Variants of a minibinder against an ECF sigma factor

The target was an RNA polymerase sigma-70 factor (ECF subfamily) from Solirubrobacterales.

Target sequence: MRVDVAFEDRAERRLIKRLARRDPAAVRELYALHGRTTFGFLLRLLGDRAAAEDVQQQVFLEAWQRGDRYDPARGNLLAWLLTIARSRAVDHLRRRVPEPRDPVSAVALADGAEAARIDELLEQWRLVGVLDQLPPEEADLLRRRFYLEQSQSEIAEATGVPLGTVKTRMTRALGRMRELLEADA

Starting binder sequence: EKISYKDLIELLEDLAENAKKNEELYDLVKFIIKLFKERAKKEKGEIELGEVYKMFMKGKKEFEERRQ

This is the structural model for those sequences.
């Protein structure tokens, strides 16, 4: 079955107009179309699922609130969403470590909280960089498994690759990733 | 995935401010900010997250060697 390009353009233009009117149903449709891709982007940048979920909610709220500011001449809806997502993710990364309310917690946090936060962020970005060094098909499998949370069966169905091949490639990808991480140490 | 040099430097400035009471960490982060500012003069735009990691770790090693 083919999707008519002219039909997709009309549907997207209608969605854009509804977003400009701040129609809540349009935001739900935008989420259905691009939520998974936006979440994967956020998870790769933030490295923490809870943070990515929190920021994703902020992203789609902002998309609804600024729907009248989207300009199709500057890029497609997904590109616009990812611009919002990057801004909100960076804001999240700049968030201060909350001050503790009791003396014991205050002492523990002051001793290393910011250093630990920096280390955790750098390790996440190290992992993103390691994935970029893998053969593209192996990197895709790991991103699907860990950032899109697809099972090996779901990956096989989505990609058309036989399940046995997915399993073998996953094992190879994890081994190669481990080697790269050890070499960086 | 990439981050703009502007966003990265602002993030690092915030981290330095939060680390003010830890003099060694503060000095390290300020040193790293200087390295990224110099690179931003040559490579306007964005930097890959994996490259940020590599530059940070190289800068940390250089910072520690200068202090020894």

All structures and binding outcomes described here were predicted by computation, and none was measured.

The first step was K42D+L49V. Lys42, in the binder's second helix, had no steady contact with the target, whereas Leu49, in its third helix, lay against target Leu45, Trp125 and Val128. The variant underperformed the starting design by a wide margin in silico and was set aside. No reliable bound arrangement emerged. Valine is shorter than leucine and less suited to a helix, so it may have filled this hydrophobic site poorly, although the charge reversal at position 42 could also have contributed.

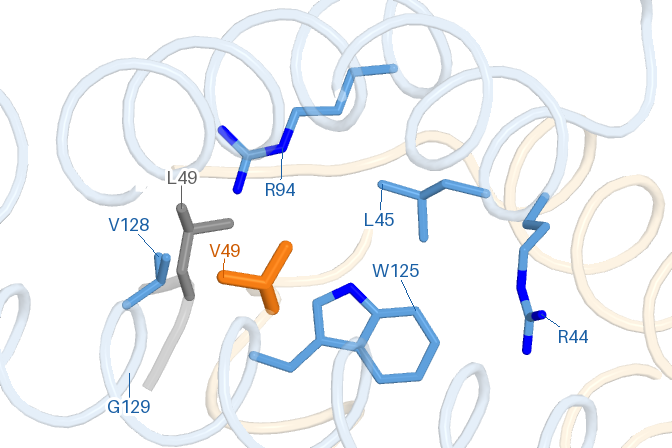
L49V is shown with the old side chain in gray, the new one in orange and target residues, including Leu45, Trp125 and Val128, in blue. Here and below, any dashes link polar atoms that lie close in one sampled model; a bond that most other predictions lack is treated as absent in the text.

The next substitution, G50Q, gave a side chain to a glycine in the binder's third helix that only grazed target Trp125 and Gly129. The modelled interface deteriorated sharply, and glycine was retained. The binder could no longer be placed with confidence. A glycine that makes little contact can still matter by letting two helices approach closely, and glutamine probably needed more room than was available.

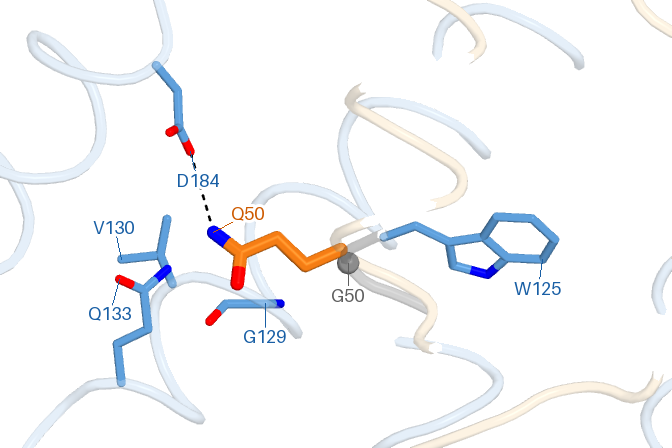
G50Q is shown with target Trp125, Gly129 and Gln133.

E46A removed the carboxylate of Glu46, in the binder's second strand, which formed a salt bridge with target Arg86. Predicted affinity was essentially unchanged, and the substitution was not adopted. Ala46 made no steady contact with the target, suggesting that the bridge had been worth little. Ion pairs often gain barely more than they pay for displacing water.

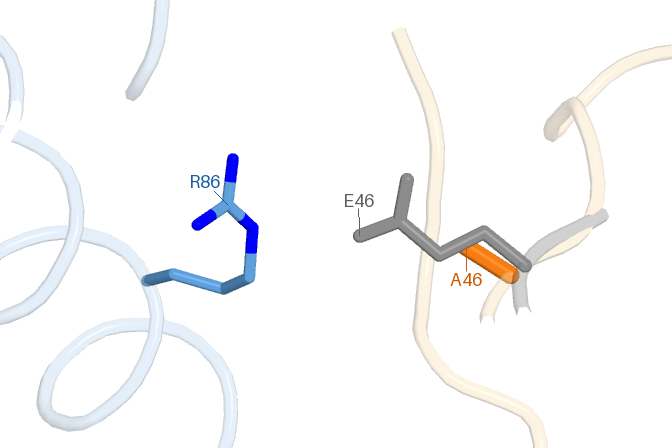
E46A is shown with target Arg86.

K2A shortened Lys2, a residue of the binder's first strand that made a backbone hydrogen bond to target Arg86. The variant performed about as well in silico as the starting design, which remained the best design so far. Ala2 brushed target Phe41. Elsewhere, binder Glu1 lost its packing against target Phe41, binder Glu10 its salt bridge to target Arg94, and binder Leu15 its contact with target Ile118. The contacts did not explain why these losses cost so little.

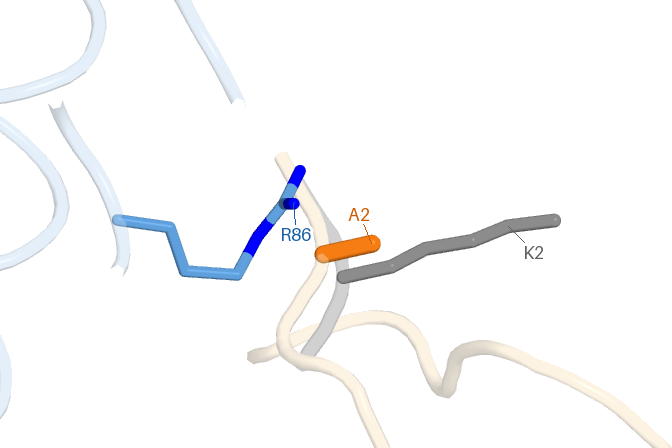
K2A is shown with target Arg86.

L15F placed an aromatic ring in the binder's first helix, where Leu15 rested on target Ile118. The modelled interface improved, and this variant became the best design so far. Phe15 kept the contact with Ile118 and also reached target Glu114, Arg117 and Leu121. The larger side chain probably covered more of this target helix, where even the charged residues offered nonpolar methylene groups for packing.

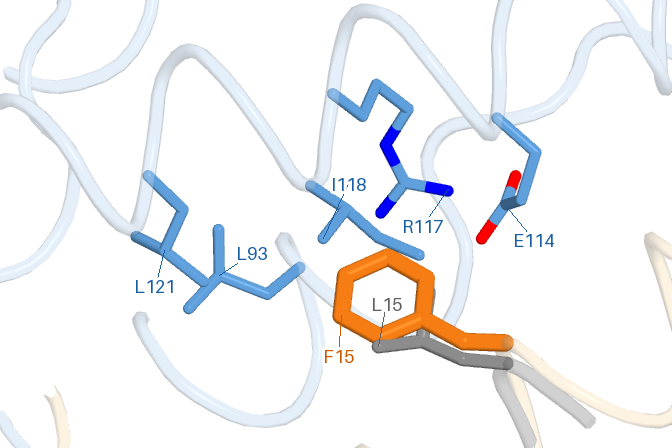
L15F is shown with target Glu114, Arg117, Ile118 and Leu121.

With Phe15 in place, M57R replaced a methionine in the binder's third helix that lightly touched target Leu122. The substitution was expected to leave affinity much as it was, and it was not carried forward. Arg57 made a hydrogen bond to the backbone of target Asp184. That residue lay near the end of the chain, where mobility and competition from water may have limited the value of the bond.

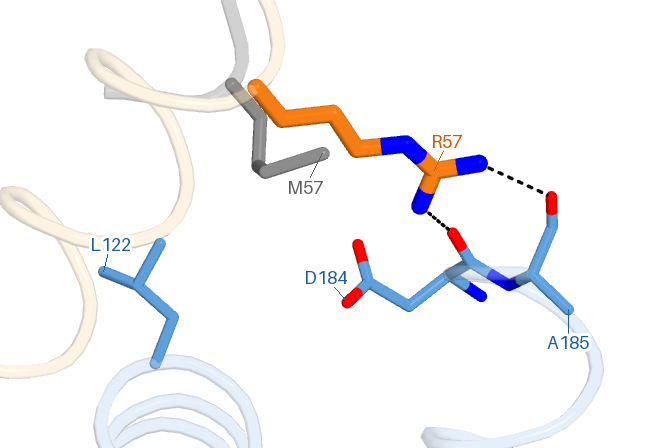
M57R is shown with target Leu122, Asp184 and Ala185.

E1M changed the binder's first residue, a glutamate that lay against target Phe41 and Arg44 and formed a salt bridge with the latter. The variant outperformed the best design so far in silico and took its place. Met1 gave up the bridge but kept both packing partners and added target Leu45, while binder Glu10 gained packing against target Arg94. A flexible nonpolar side chain apparently suited the patch around Phe41 and Leu45 better than a charged one.

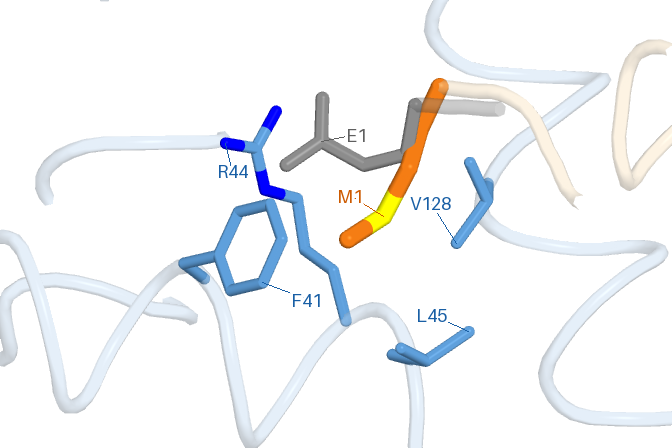
E1M is shown with target Phe41, Arg44, Leu45 and Val128.

On the design carrying Met1 and Phe15, G50S introduced a small polar side chain where binder Gly50 skimmed target Trp125 and Gly129. The substitution was expected to reduce affinity and was dropped. Ser50 touched the same residues just as lightly, and binder Glu10 lost its packing against target Arg94. The local contacts offered no clear cause, but a plain penalty for serine and a larger one for glutamine were consistent with a tight space.

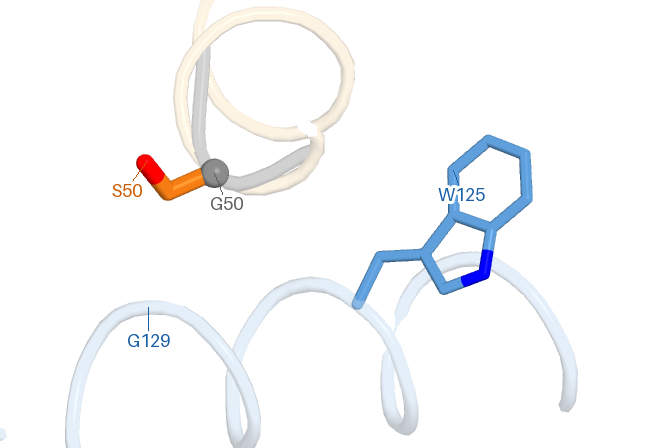
G50S is shown with target Trp125 and Gly129.

F15G+L49F altered two binder helices at once. Phe15 had covered target Glu114, Arg117, Ile118 and Leu121, and Leu49 had nestled against target Leu45, Trp125 and Val128. The modelled interface deteriorated severely, and neither substitution was kept. The prediction gave no dependable binding mode. Glycine removed a broad packing surface and may have loosened the first helix, while phenylalanine may have been too bulky at position 49. Their effects could not be separated.

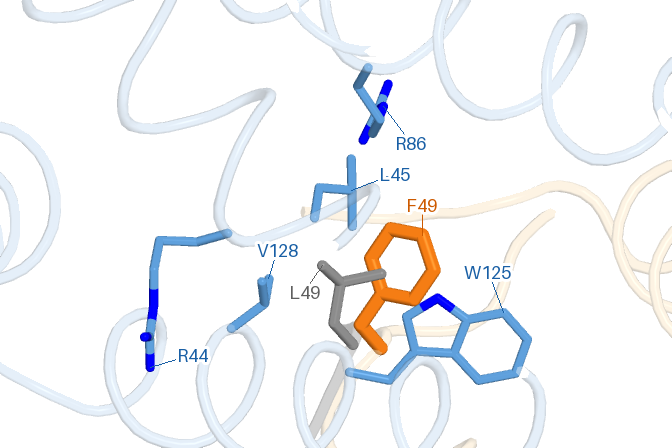
L49F is shown with target Leu45, Trp125 and Val128.

In N22Q+M57G, the binder's loop residue Asn22 had been in faint contact with target Asp111, and its Met57 with target Leu122. The pair was expected to reduce affinity greatly and was discarded. The binder's position on the target became uncertain, which the loss of such light contacts did not readily explain. Since arginine had been tolerated at position 57, one possibility was that glycine destabilized the third helix, but an effect of the loop substitution could not be excluded.

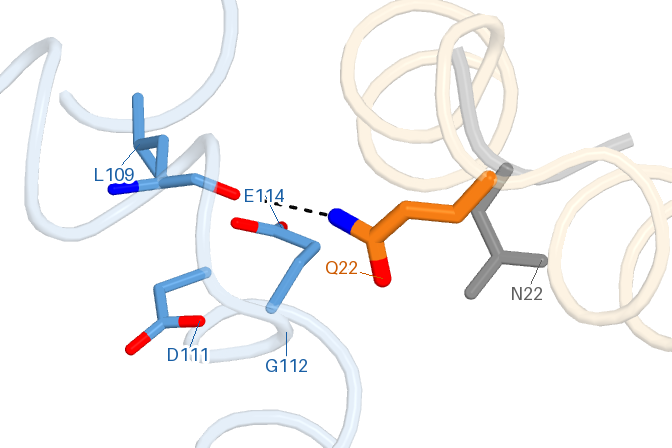
N22Q is shown with target Leu109, Asp111 and Glu114.

L49P exchanged only the binder leucine that contacted target Leu45, Trp125 and Val128. In silico, the variant fell far short of the best design so far, and leucine stayed. Pro49 held on to Trp125 alone. Its compact ring probably could not span the hydrophobic patch, and it may also have altered the local backbone. This step showed that position 49 was sensitive without any accompanying substitution.

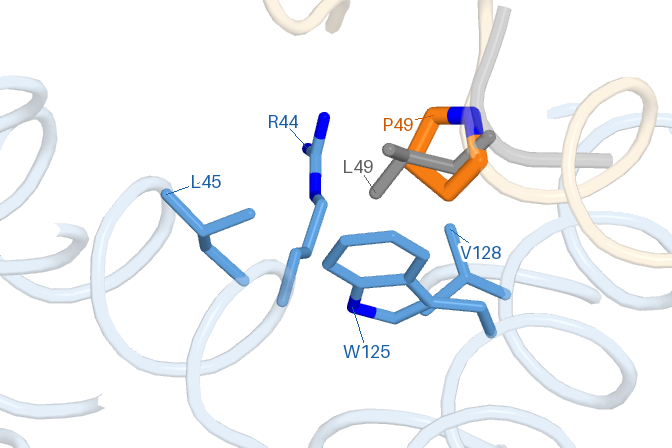
L49P is shown with target Arg44, Leu45, Trp125 and Val128.

One turn along the same binder helix, Y53L replaced a tyrosine that leaned on target Leu122 and Arg126. A large deterioration of the modelled interface followed, so tyrosine was retained. No trustworthy complex was obtained from which to read new contacts. Hydrophobicity alone seemed insufficient here, perhaps because leucine lacked the reach and flat face with which tyrosine could lie along both a leucine and an arginine.

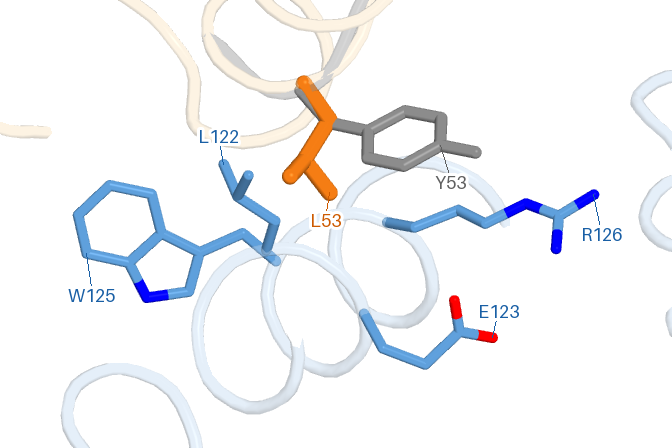
Y53L, laid onto the earlier design's pose, is shown with target Leu122, Trp125 and Arg126.

The next step combined substitutions in the binder's first and second helices, F15R+V29L. Phe15 had contacted target Glu114, Arg117, Ile118 and Leu121, while Val29 scarcely reached target Ile118. Together the substitutions were expected to enhance affinity, and the variant became the best design so far. Arg15 formed hydrogen bonds to the backbone of target Leu93 and Arg95, lay against target Arg94 and Ile118, and made a salt bridge with target Glu114, although it also came near the like charge of target Arg117. Leu29 now packed against Ile118. Arginine may have supplied polar anchoring while the longer leucine added nonpolar cover, but neither was tested alone, so the gain belonged to the pair.

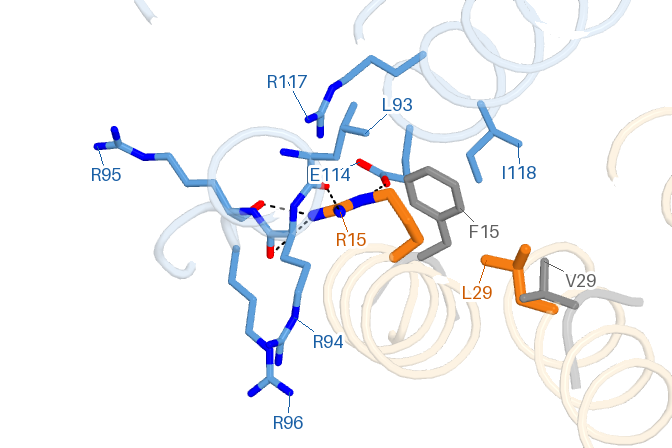
F15R+V29L is shown with target Leu93, Arg94, Arg95, Glu114, Arg117 and Ile118.

On this new background, Y53E put an acidic side chain in place of the binder tyrosine that rested on target Leu122 and Arg126. The variant underperformed heavily in silico and was not kept. The binder found no well-defined placement. Glutamate could in principle have paired with Arg126, but this result and that of Y53L both suggested that the site depended on the broad aromatic ring.

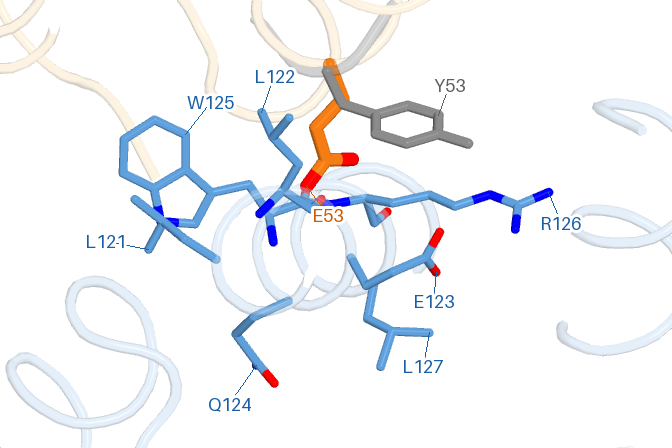
Y53E, laid onto the earlier design's pose, is shown with target Leu122, Glu123 and Arg126.

N18Y+V52Y introduced two tyrosines. Binder Asn18, in the first helix, had touched target Arg96 and Glu114 and made a hydrogen bond to the backbone of target Val97. Binder Val52, in the third helix, had sat against target Trp125. The modelled interface deteriorated greatly, and both original residues were retained. The bound geometry could not be predicted with confidence. Either ring may have crowded its site, and the asparagine's hydrogen bond may have been lost, but the step did not show which substitution mattered more.

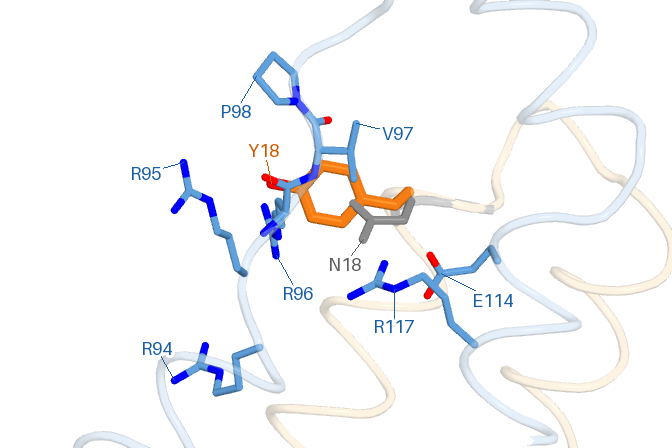
N18Y, laid onto the earlier design's pose, is shown with target Arg96, Val97 and Glu114.

D14K reversed the charge of Asp14, in the binder's first helix, which both packed against target Arg94 and formed a salt bridge with it. The substitution was expected to reduce affinity substantially, and aspartate stayed. Lys14 still lay against Arg94 but could not pair with it, and binder Leu11 and Arg15 lost their packing on that residue. A new salt bridge from binder Asp7 to Arg94 and a hydrogen bond from binder Asn18 to target Arg96 did not compensate. An added positive charge beside this arginine-rich stretch probably disturbed the surrounding fit.

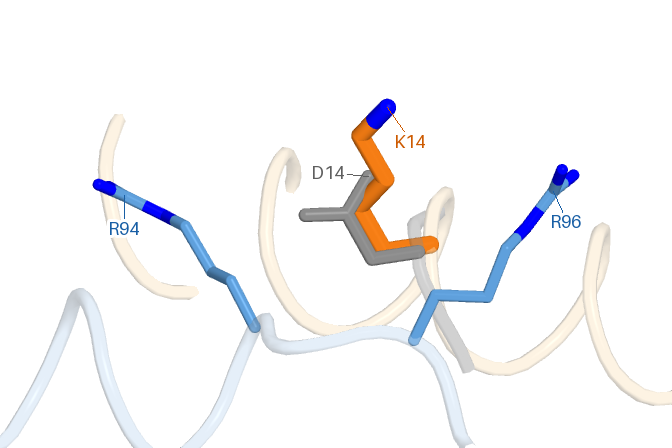
D14K is shown with target Arg94 and Arg96.

The best design overall carried E1M+L15R+V29L relative to the starting binder. It far outperformed that binder in silico, and its interface was predicted with confidence.

Final binder sequence: MKISYKDLIELLEDRAENAKKNEELYDLLKFIIKLFKERAKKEKGEIELGEVYKMFMKGKKEFEERRQ

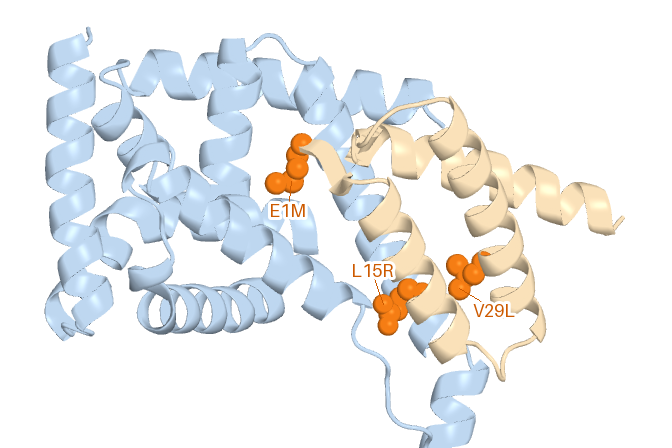
The whole final complex is shown with the target in pale blue, the binder in pale orange and the side chains that differ from the start as orange spheres.

The predictions favored a binder that covered the target's hydrophobic surfaces with closely fitted side chains. In the binder's third helix, this meant leucine at position 49 against target Leu45, Trp125 and Val128, glycine at 50, and tyrosine at 53 against target Leu122 and Arg126. Binder Val52 and Phe56 completed this face, although neither was varied alone. At binder position 1, methionine against target Phe41, Arg44 and Leu45 was preferred to a salt-bridging glutamate.

Around target Arg94, the predictions favored polar complementarity, notably aspartate at binder position 14, accompanied in the model by Glu10, Leu11 and Asn18. Position 15 did best with a far-reaching side chain: phenylalanine surpassed leucine, and arginine together with leucine at 29 did better still. Alanine at binder position 2 or 46 and arginine at 57 made little difference. The substitutions to avoid, by these predictions, were added bulk at 50, proline at 49, loss of the aromatic ring at 53 and positive charge at 14. Resizing Leu49, putting glycine at 15 or 57, and placing tyrosines at 18 and 52 were also suspect, though each was seen only alongside another substitution.